Interviewer: A phenylalanine sits midway along a helix in our target, ubiquinol cytochrome c reductase subunit QCR7 from Ectocarpus.

The target sequence is: MARVLKKAGDFVLDVAATQYKRSMTRKLNAFGLKFDDLMIEEDPDVAEAVRRLTPEQQLARKRRQFRAFDISLKKTPLPDHIQAVQDPFEPYLQDIIKEVREERLERELLNQR

The starting binder, a nanobody, is: QVQLQESGGGLVQAGGSLRLSCAASGNVSSINGMGWYRQAPGKEREFVAGIEGDSTDYADSVKGRFTISRDNAKNTVYLQMNSLKPEDTAVYYCAAMSLRTLDGYWGQGTQVTVSS

Co-folded model of the target and the binder:
């Protein structure tokens, strides 16, 4: 009984995750954004992670974000042929943020005296 | 739910300067970038300058003459306009965007008139 209920719950979560990713993919492609572009420097750990990117990665991130501002303000999504070649879930920042947070927590523990 | 209030527009002679200000209120923590657009009579609204974090961008027609900056409070953006020309005459609109909601916001606009 419990194993059958867990499998049914896992299936519902899998379907929901797939639909979320499809919806997010469509939105990101319309704006020309990567998922990691939505993690913003207001968070100090994100700000540090962005500083660790190469200059080329930092510039590309900023160009995508500025383009998305213009798209949002003018309501003019990217053309379909540009949307078709996007790779919005290519990660470039998530693991760096995780590393920054672990380093900060370690420093905080060492400084507790 | 972001409100933008422009100020600083007016009449100035060619070669003169003006400083525009835009104060954001409401859900300001959601704003990632701010900027300025302008619209001359009979023309479409065009990008002038933008700022996001420490990064800035300018339209070619204003590079070297206009400077965008942000207050340390991060709720007010400025446009310093130097060496003004009659072709800079337009209504200047403040704009803001949230990357969290992918929403954009416009101010009401402020008139800048540059006389020859």
């Amino acid at each position: 009984m419990a194993r059958v209920l867990k499998k049914a719950g896992d299936f519902v979560l899998d379907v929901a995750a797939t639909q979320y990713k499809r919806s997010m993919t469509r939105k990101l492609n319309a704006f020309g954004l990567k998922f990691d572009d939505l993690m913003i420097e207001e968070d100090p750990d994100v700000a540090e992670a962005v500083r660790r990117l190469t200059p080329e990665q930092q510039l590309a991130r900023k160009r995508r974000q500025f383009r998305a501002f213009d798209i949002s303000l003018k309501k003019t999504p990217l053309p379909d042929h540009i949307q078709a070649v996007q790779d919005p879930f290519e990660p470039y920042l998530q693991d760096i943020i995780k590393e920054v947070r672990e380093e900060r927590l370690e420093r905080e523990l060492l400084n507790q005296r | 739910q972001v409100q933008l209030q422009e100020s600083g527009g007016g009449l100035v002679q060619a070669g003169g300067s003006l400083r525009l200000s835009c104060a954001a209120s409401g859900n300001v923590s959601s704003i990632n970038g701010m900027g300025w657009y302008r619209q001359a009579p009979g023309k479409e609204r065009e990008f002038v300058a933008g700022i996001e974090g420490d990064s800035t961008d300018y339209a070619d027609s204003v590079k070297g003459r206009f400077t965008i900056s942000r207050d340390n409070a991060k709720n007010t953006v400025y446009l310093q306009m130097n060496s003004l020309k009659p072709e800079d005459t337009a209504v200047y609109y403040c704009a803001a965007m949230s990357l969290r909601t992918l929403d954009g916001y416009w101010g009401q606009g402020t008139q800048v008139t540059v006389s020859s």

How does the binder meet that ring?

Designer: Numbering sequentially along each chain, that is target F69, and binder M97 in CDR3 lies against it. Nearby, binder E52 meets target Q65 and F66, L102 meets target K27 and F31, and framework Y37 hydrogen-bonds to target D70. All structures and binding outcomes here are computed, not measured.

Interviewer: How do the binder mutations S55R and L102R together affect recognition of the target?

Designer: Predicted recognition suffers greatly. Binder S55 originally touches target K62, while L102 touches K27 and F31, but the mutant has no reliable placement. Arginines beside target lysines may be repelled, though neither mutation can be singled out.

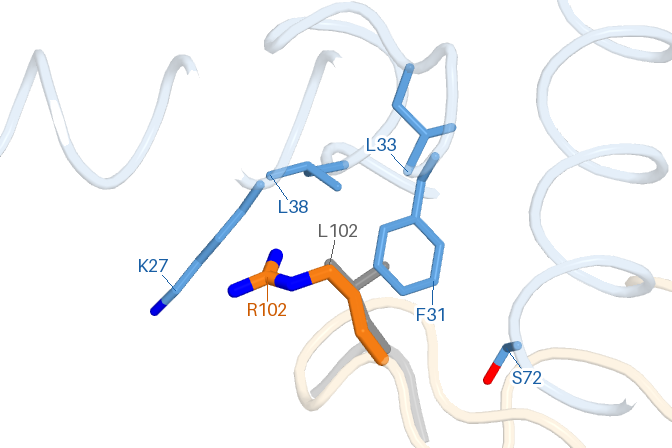
Binder L102R with target K27, F31, L33, L38 and S72, with the old side chain gray, the new one orange and target residues blue. The close-ups each come from a single predicted structure, whose polar contacts are dashed; only those that persist from model to model count as bonds in the text.

Interviewer: Tell me plainly whether G33D helps or harms binding.

Designer: It helps in the prediction, and becomes the best design so far. Binder G33 in CDR1 only grazes target F69, whereas aspartate rests against it, and M97 gains target F31. Filling that space probably outweighs losing the backbone hydrogen bonds from binder L102 and G104 to target S72.

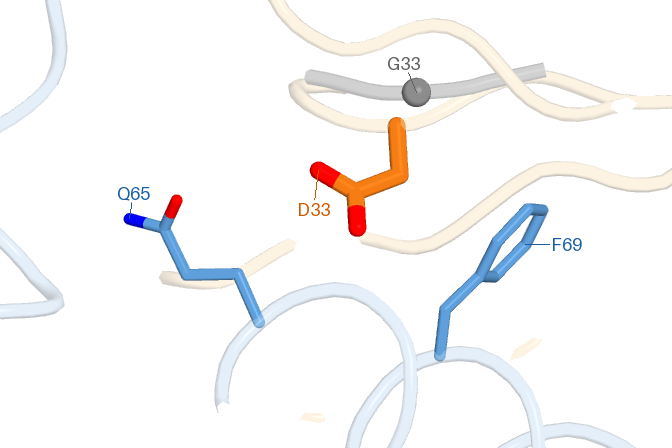
Binder G33D with target Q65 and F69.

Interviewer: Would you keep or drop a mutant adding N32V and A95L?

Designer: Drop it; predicted binding falls sharply. Binder N32 touches target I40, and A95 fits against target F69 and L73. The mutant finds no convincing arrangement. Leucine may overfill alanine's space, but N32V could also be responsible.

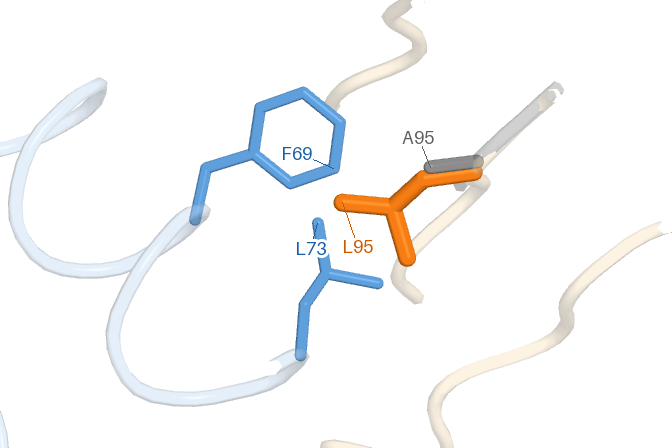
Binder A95L, laid onto the earlier design's pose, with target F69 and L73.

Interviewer: Does L102G impair binding?

Designer: Yes, severely, according to the model. Glycine removes the CDR3 side chain covering target K27 and F31, and no dependable pose remains. That suggests this nonpolar contact helps seat the loop.

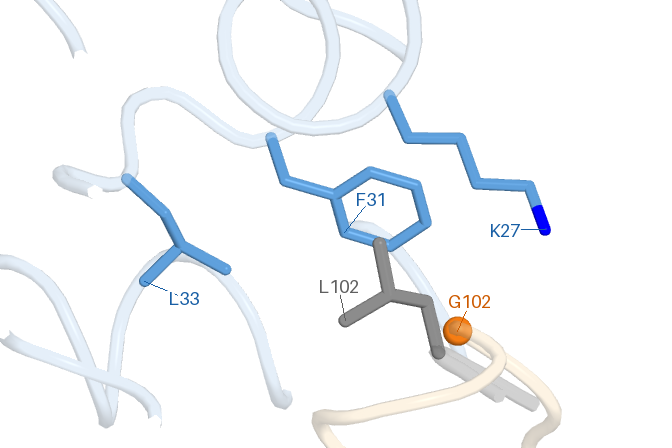
Binder L102G with target K27, F31 and L33.

Interviewer: Rate N32I with I51M: helps, hurts, or neutral?

Designer: It hurts predicted binding. Binder position 32 still touches target I40, and 51 still only skims target F66. Meanwhile binder S55 loses target K62 and M97 loses F31, so the cost may come from a shift elsewhere.

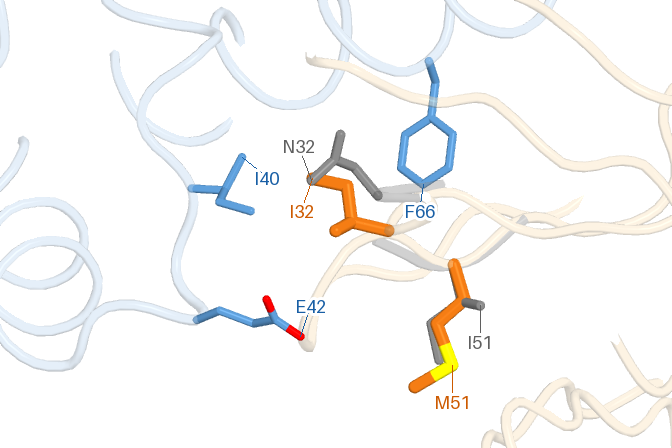
Binder N32I and I51M with target I40, E42 and F66.

Interviewer: Is D103E enhancing, neutral, or detrimental for affinity?

Designer: Neutral, as computed. Either acid at this CDR3 position hardly reaches target S72, so the extra length seems to offer nothing. We stay with D103.

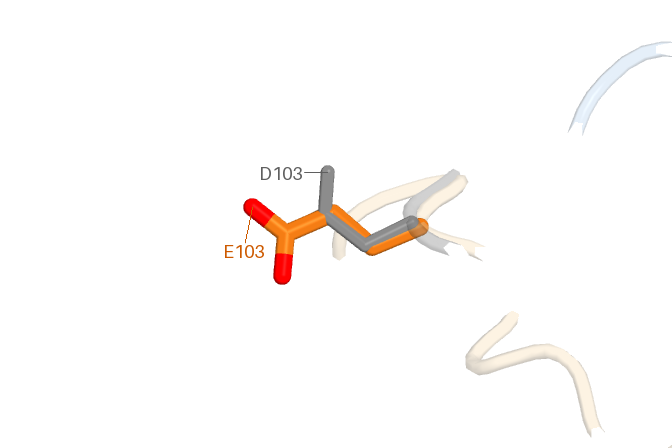
Binder D103E, with no target residue close enough to be drawn.

Interviewer: Help me understand what A96V with G104F does to recognition.

Designer: Recognition is predicted to suffer badly. Binder A96 lies just short of target F69 and L73, and G104 just short of S72 and L73. With both enlarged, the complex cannot be placed with confidence. Crowding is plausible, from either or both.

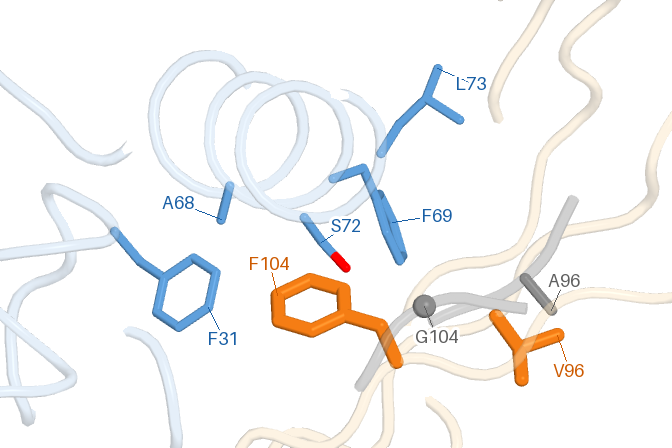
Binder G104F and A96V with target F31, A68, F69, S72 and L73.

Interviewer: Plainly, does E52V help or harm?

Designer: It helps predicted binding, so this is now the best design so far. Binder E52 in CDR2 hydrogen-bonds to target Q65 but sits near the like charge of target E41. Valine gives up that bond and nestles against Q65 and F66, while binder F47 also gains F66. Less repulsion and more nonpolar contact probably explain the gain.

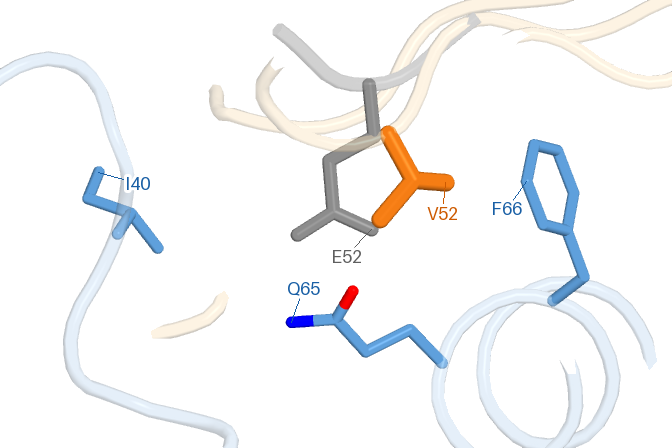
Binder E52V with target I40, Q65 and F66.

Interviewer: Keep or drop V52L combined with L102G?

Designer: Drop it; modelled binding suffers. Binder L52 retains target Q65 and F66, but G102 loses target F31, as does M97, and binder D57 loses target K62. Backbone bonds to target S72 return without making up the difference. The earlier glycine result points to position 102, though V52L is not isolated.

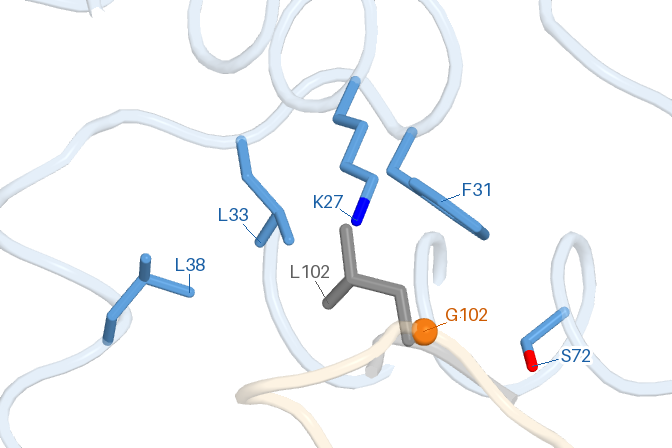
Binder L102G with target K27, F31, L33, L38 and S72.

Interviewer: Is binding impaired by G104T?

Designer: Yes, the predicted loss is large. Threonine makes fuller contact with target S72 and L73 than glycine does, yet binder T56 and D57 lose target K62, and F47 loses F66. Added bulk here may tilt the binder and pull those distant contacts apart.

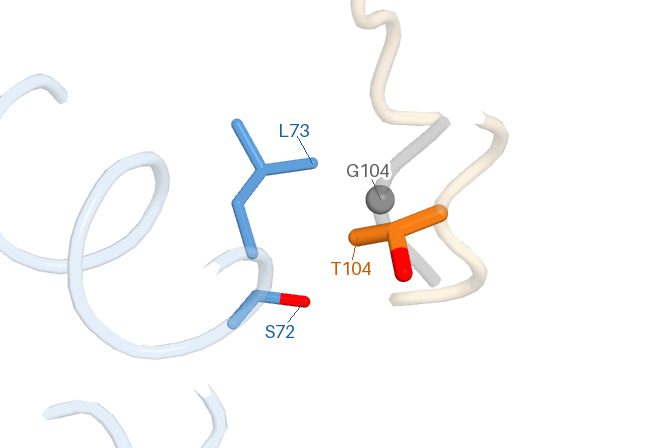
Binder G104T with target S72 and L73.

Interviewer: How would you rate L102S?

Designer: It hurts, the prediction says. Serine still touches target F31 and adds a backbone hydrogen bond to target S72. A small polar side chain presumably covers the aromatic ring less well than leucine does.

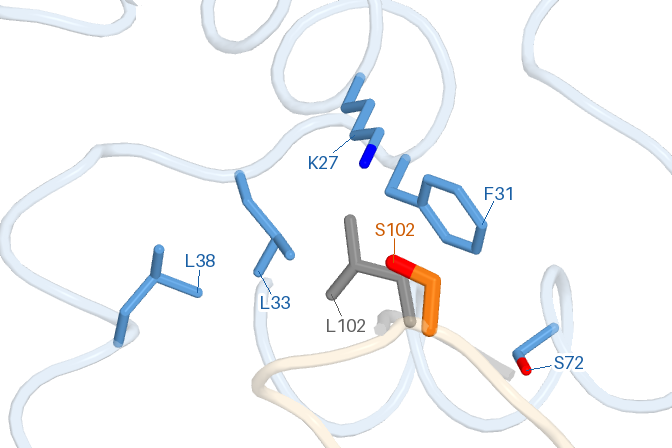
Binder L102S with target K27, F31, L33, L38 and S72.

Interviewer: Classify the effect of D33I with D54S on affinity.

Designer: Enhancing, in the model, and both carry forward in the best design so far. Binder I33 spans target F66 and F69, where aspartate reaches only F69, and binder Y37 and F47 gain F69 too. Binder D54 lies against target E41, while serine scarcely meets it. Better ring coverage and removal of an acid beside an acid could both contribute.

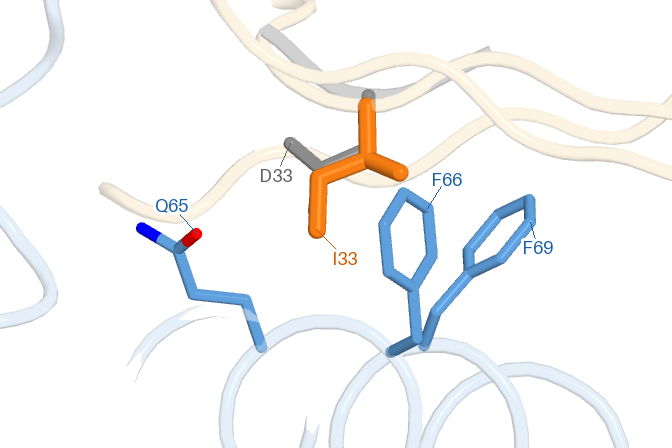
Binder D33I with target Q65, F66 and F69.

Interviewer: What does S54P do to recognition?

Designer: Predicted recognition looks essentially the same. Proline in this CDR2 position leans on target E41 more than serine does, but the contact apparently adds little. S54 stays.

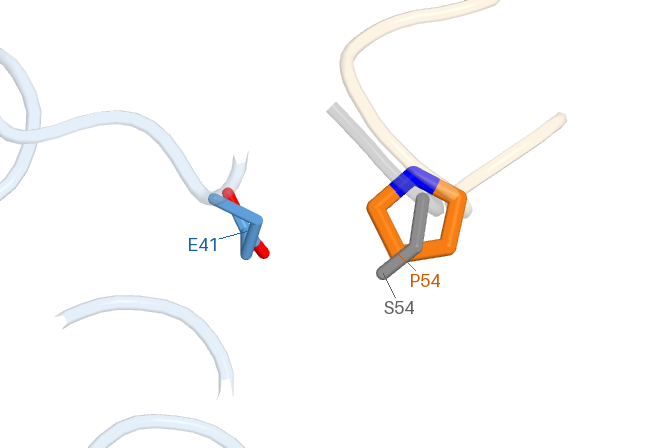
Binder S54P with target E41.

Interviewer: Do G53T and S54N together help or harm?

Designer: Neither, really, as predicted. Binder T53 meets target E41, which glycine only brushes, while N54 has no lasting target contact and V52 loses target Q65. This edge seems tolerant, or the changes cancel.

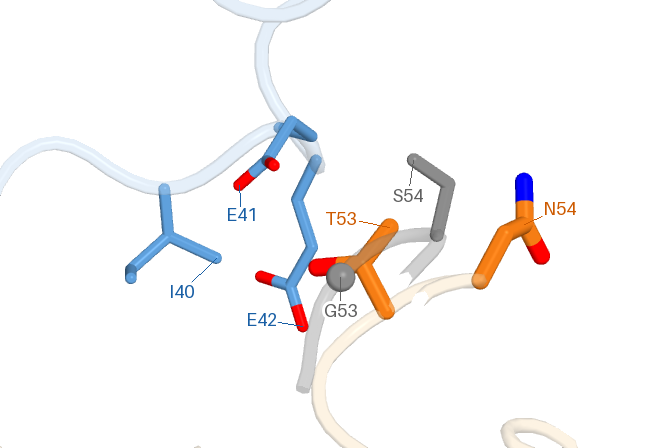
Binder G53T and S54N with target I40, E41 and E42.

Interviewer: Would you keep a mutant with I33Y and G53H?

Designer: Drop it; expected binding suffers. Binder Y33 keeps target F69 and hydrogen-bonds to the backbone of Q65, but gives up F66, and binder Y37 and F47 lose F69. Binder H53 reaches target E41 and E42. Tyrosine may disrupt the cluster around the rings, though histidine could share the blame.

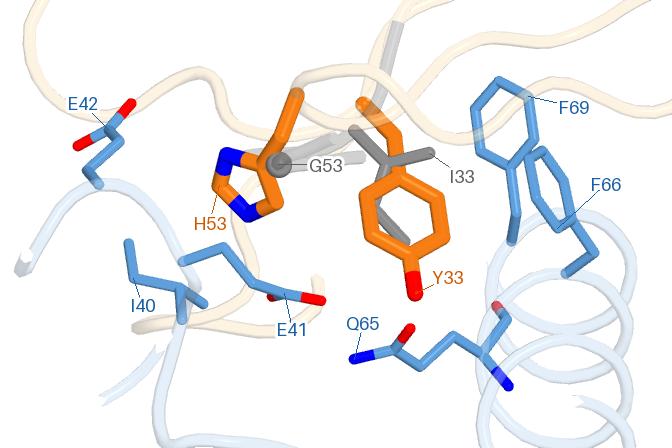
Binder I33Y and G53H with target I40, E41, E42, Q65, F66 and F69.

Interviewer: Does D57S impair binding?

Designer: No; predicted binding is left intact. Serine loses binder D57's salt bridge to target K62 but stays against target F66, suggesting the charge pair contributes little. D57 remains.

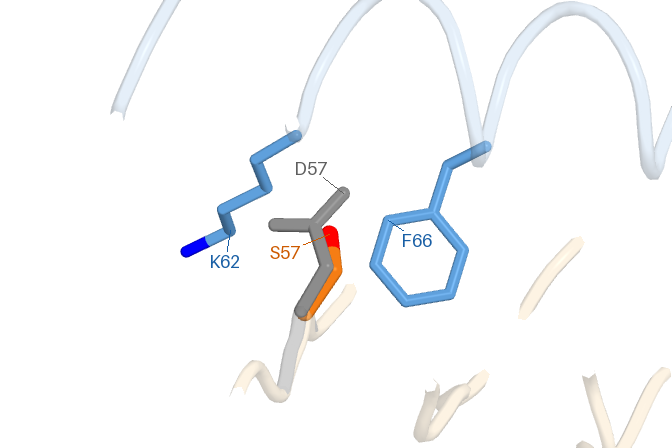
Binder D57S with target K62 and F66.

Interviewer: Which design comes out best overall?

Designer: The one carrying G33I, E52V and D54S relative to the start, with far better predicted binding and a confidently modelled interface.

Its sequence is: QVQLQESGGGLVQAGGSLRLSCAASGNVSSINIMGWYRQAPGKEREFVAGIVGSSTDYADSVKGRFTISRDNAKNTVYLQMNSLKPEDTAVYYCAAMSLRTLDGYWGQGTQVTVSS

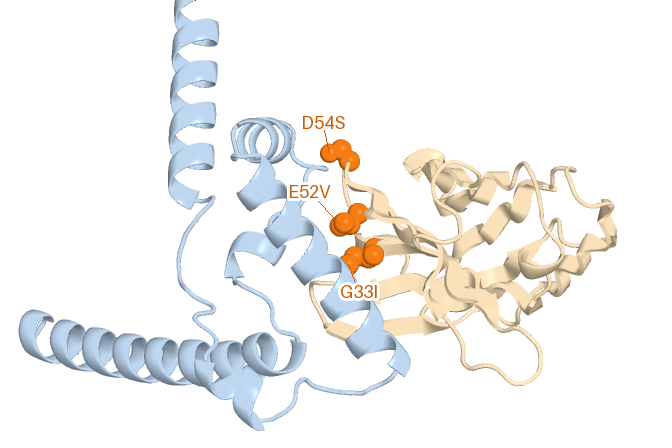
The whole final complex, with the target pale blue, the binder pale orange and side chains that differ from the start as orange spheres.

Interviewer: So what does this target want from a binder?

Designer: The predictions favor nonpolar coverage of target F66 and F69, with branched, medium-sized side chains at binder 33 and 52, supported by Y37, F47 and M97. They favor leucine at binder 102 against target K27 and F31, with M97 also covering F31. Binder A95 and W106 meet target L73, L99 meets L38 and I40, and Y37 hydrogen-bonds to D70.

Binder 104 is best left as glycine, and enlarging 95 or 96 is suspect, though only tested in pairs. Uncharged residues at 52 and 54 appear to suit the neighborhood of target E41, while 54, 57 and 103 tolerate the other substitutions seen. Avoid giving up nonpolar contact for hydrogen bonds: the backbone bonds to target S72 reappear in several designs predicted to bind worse.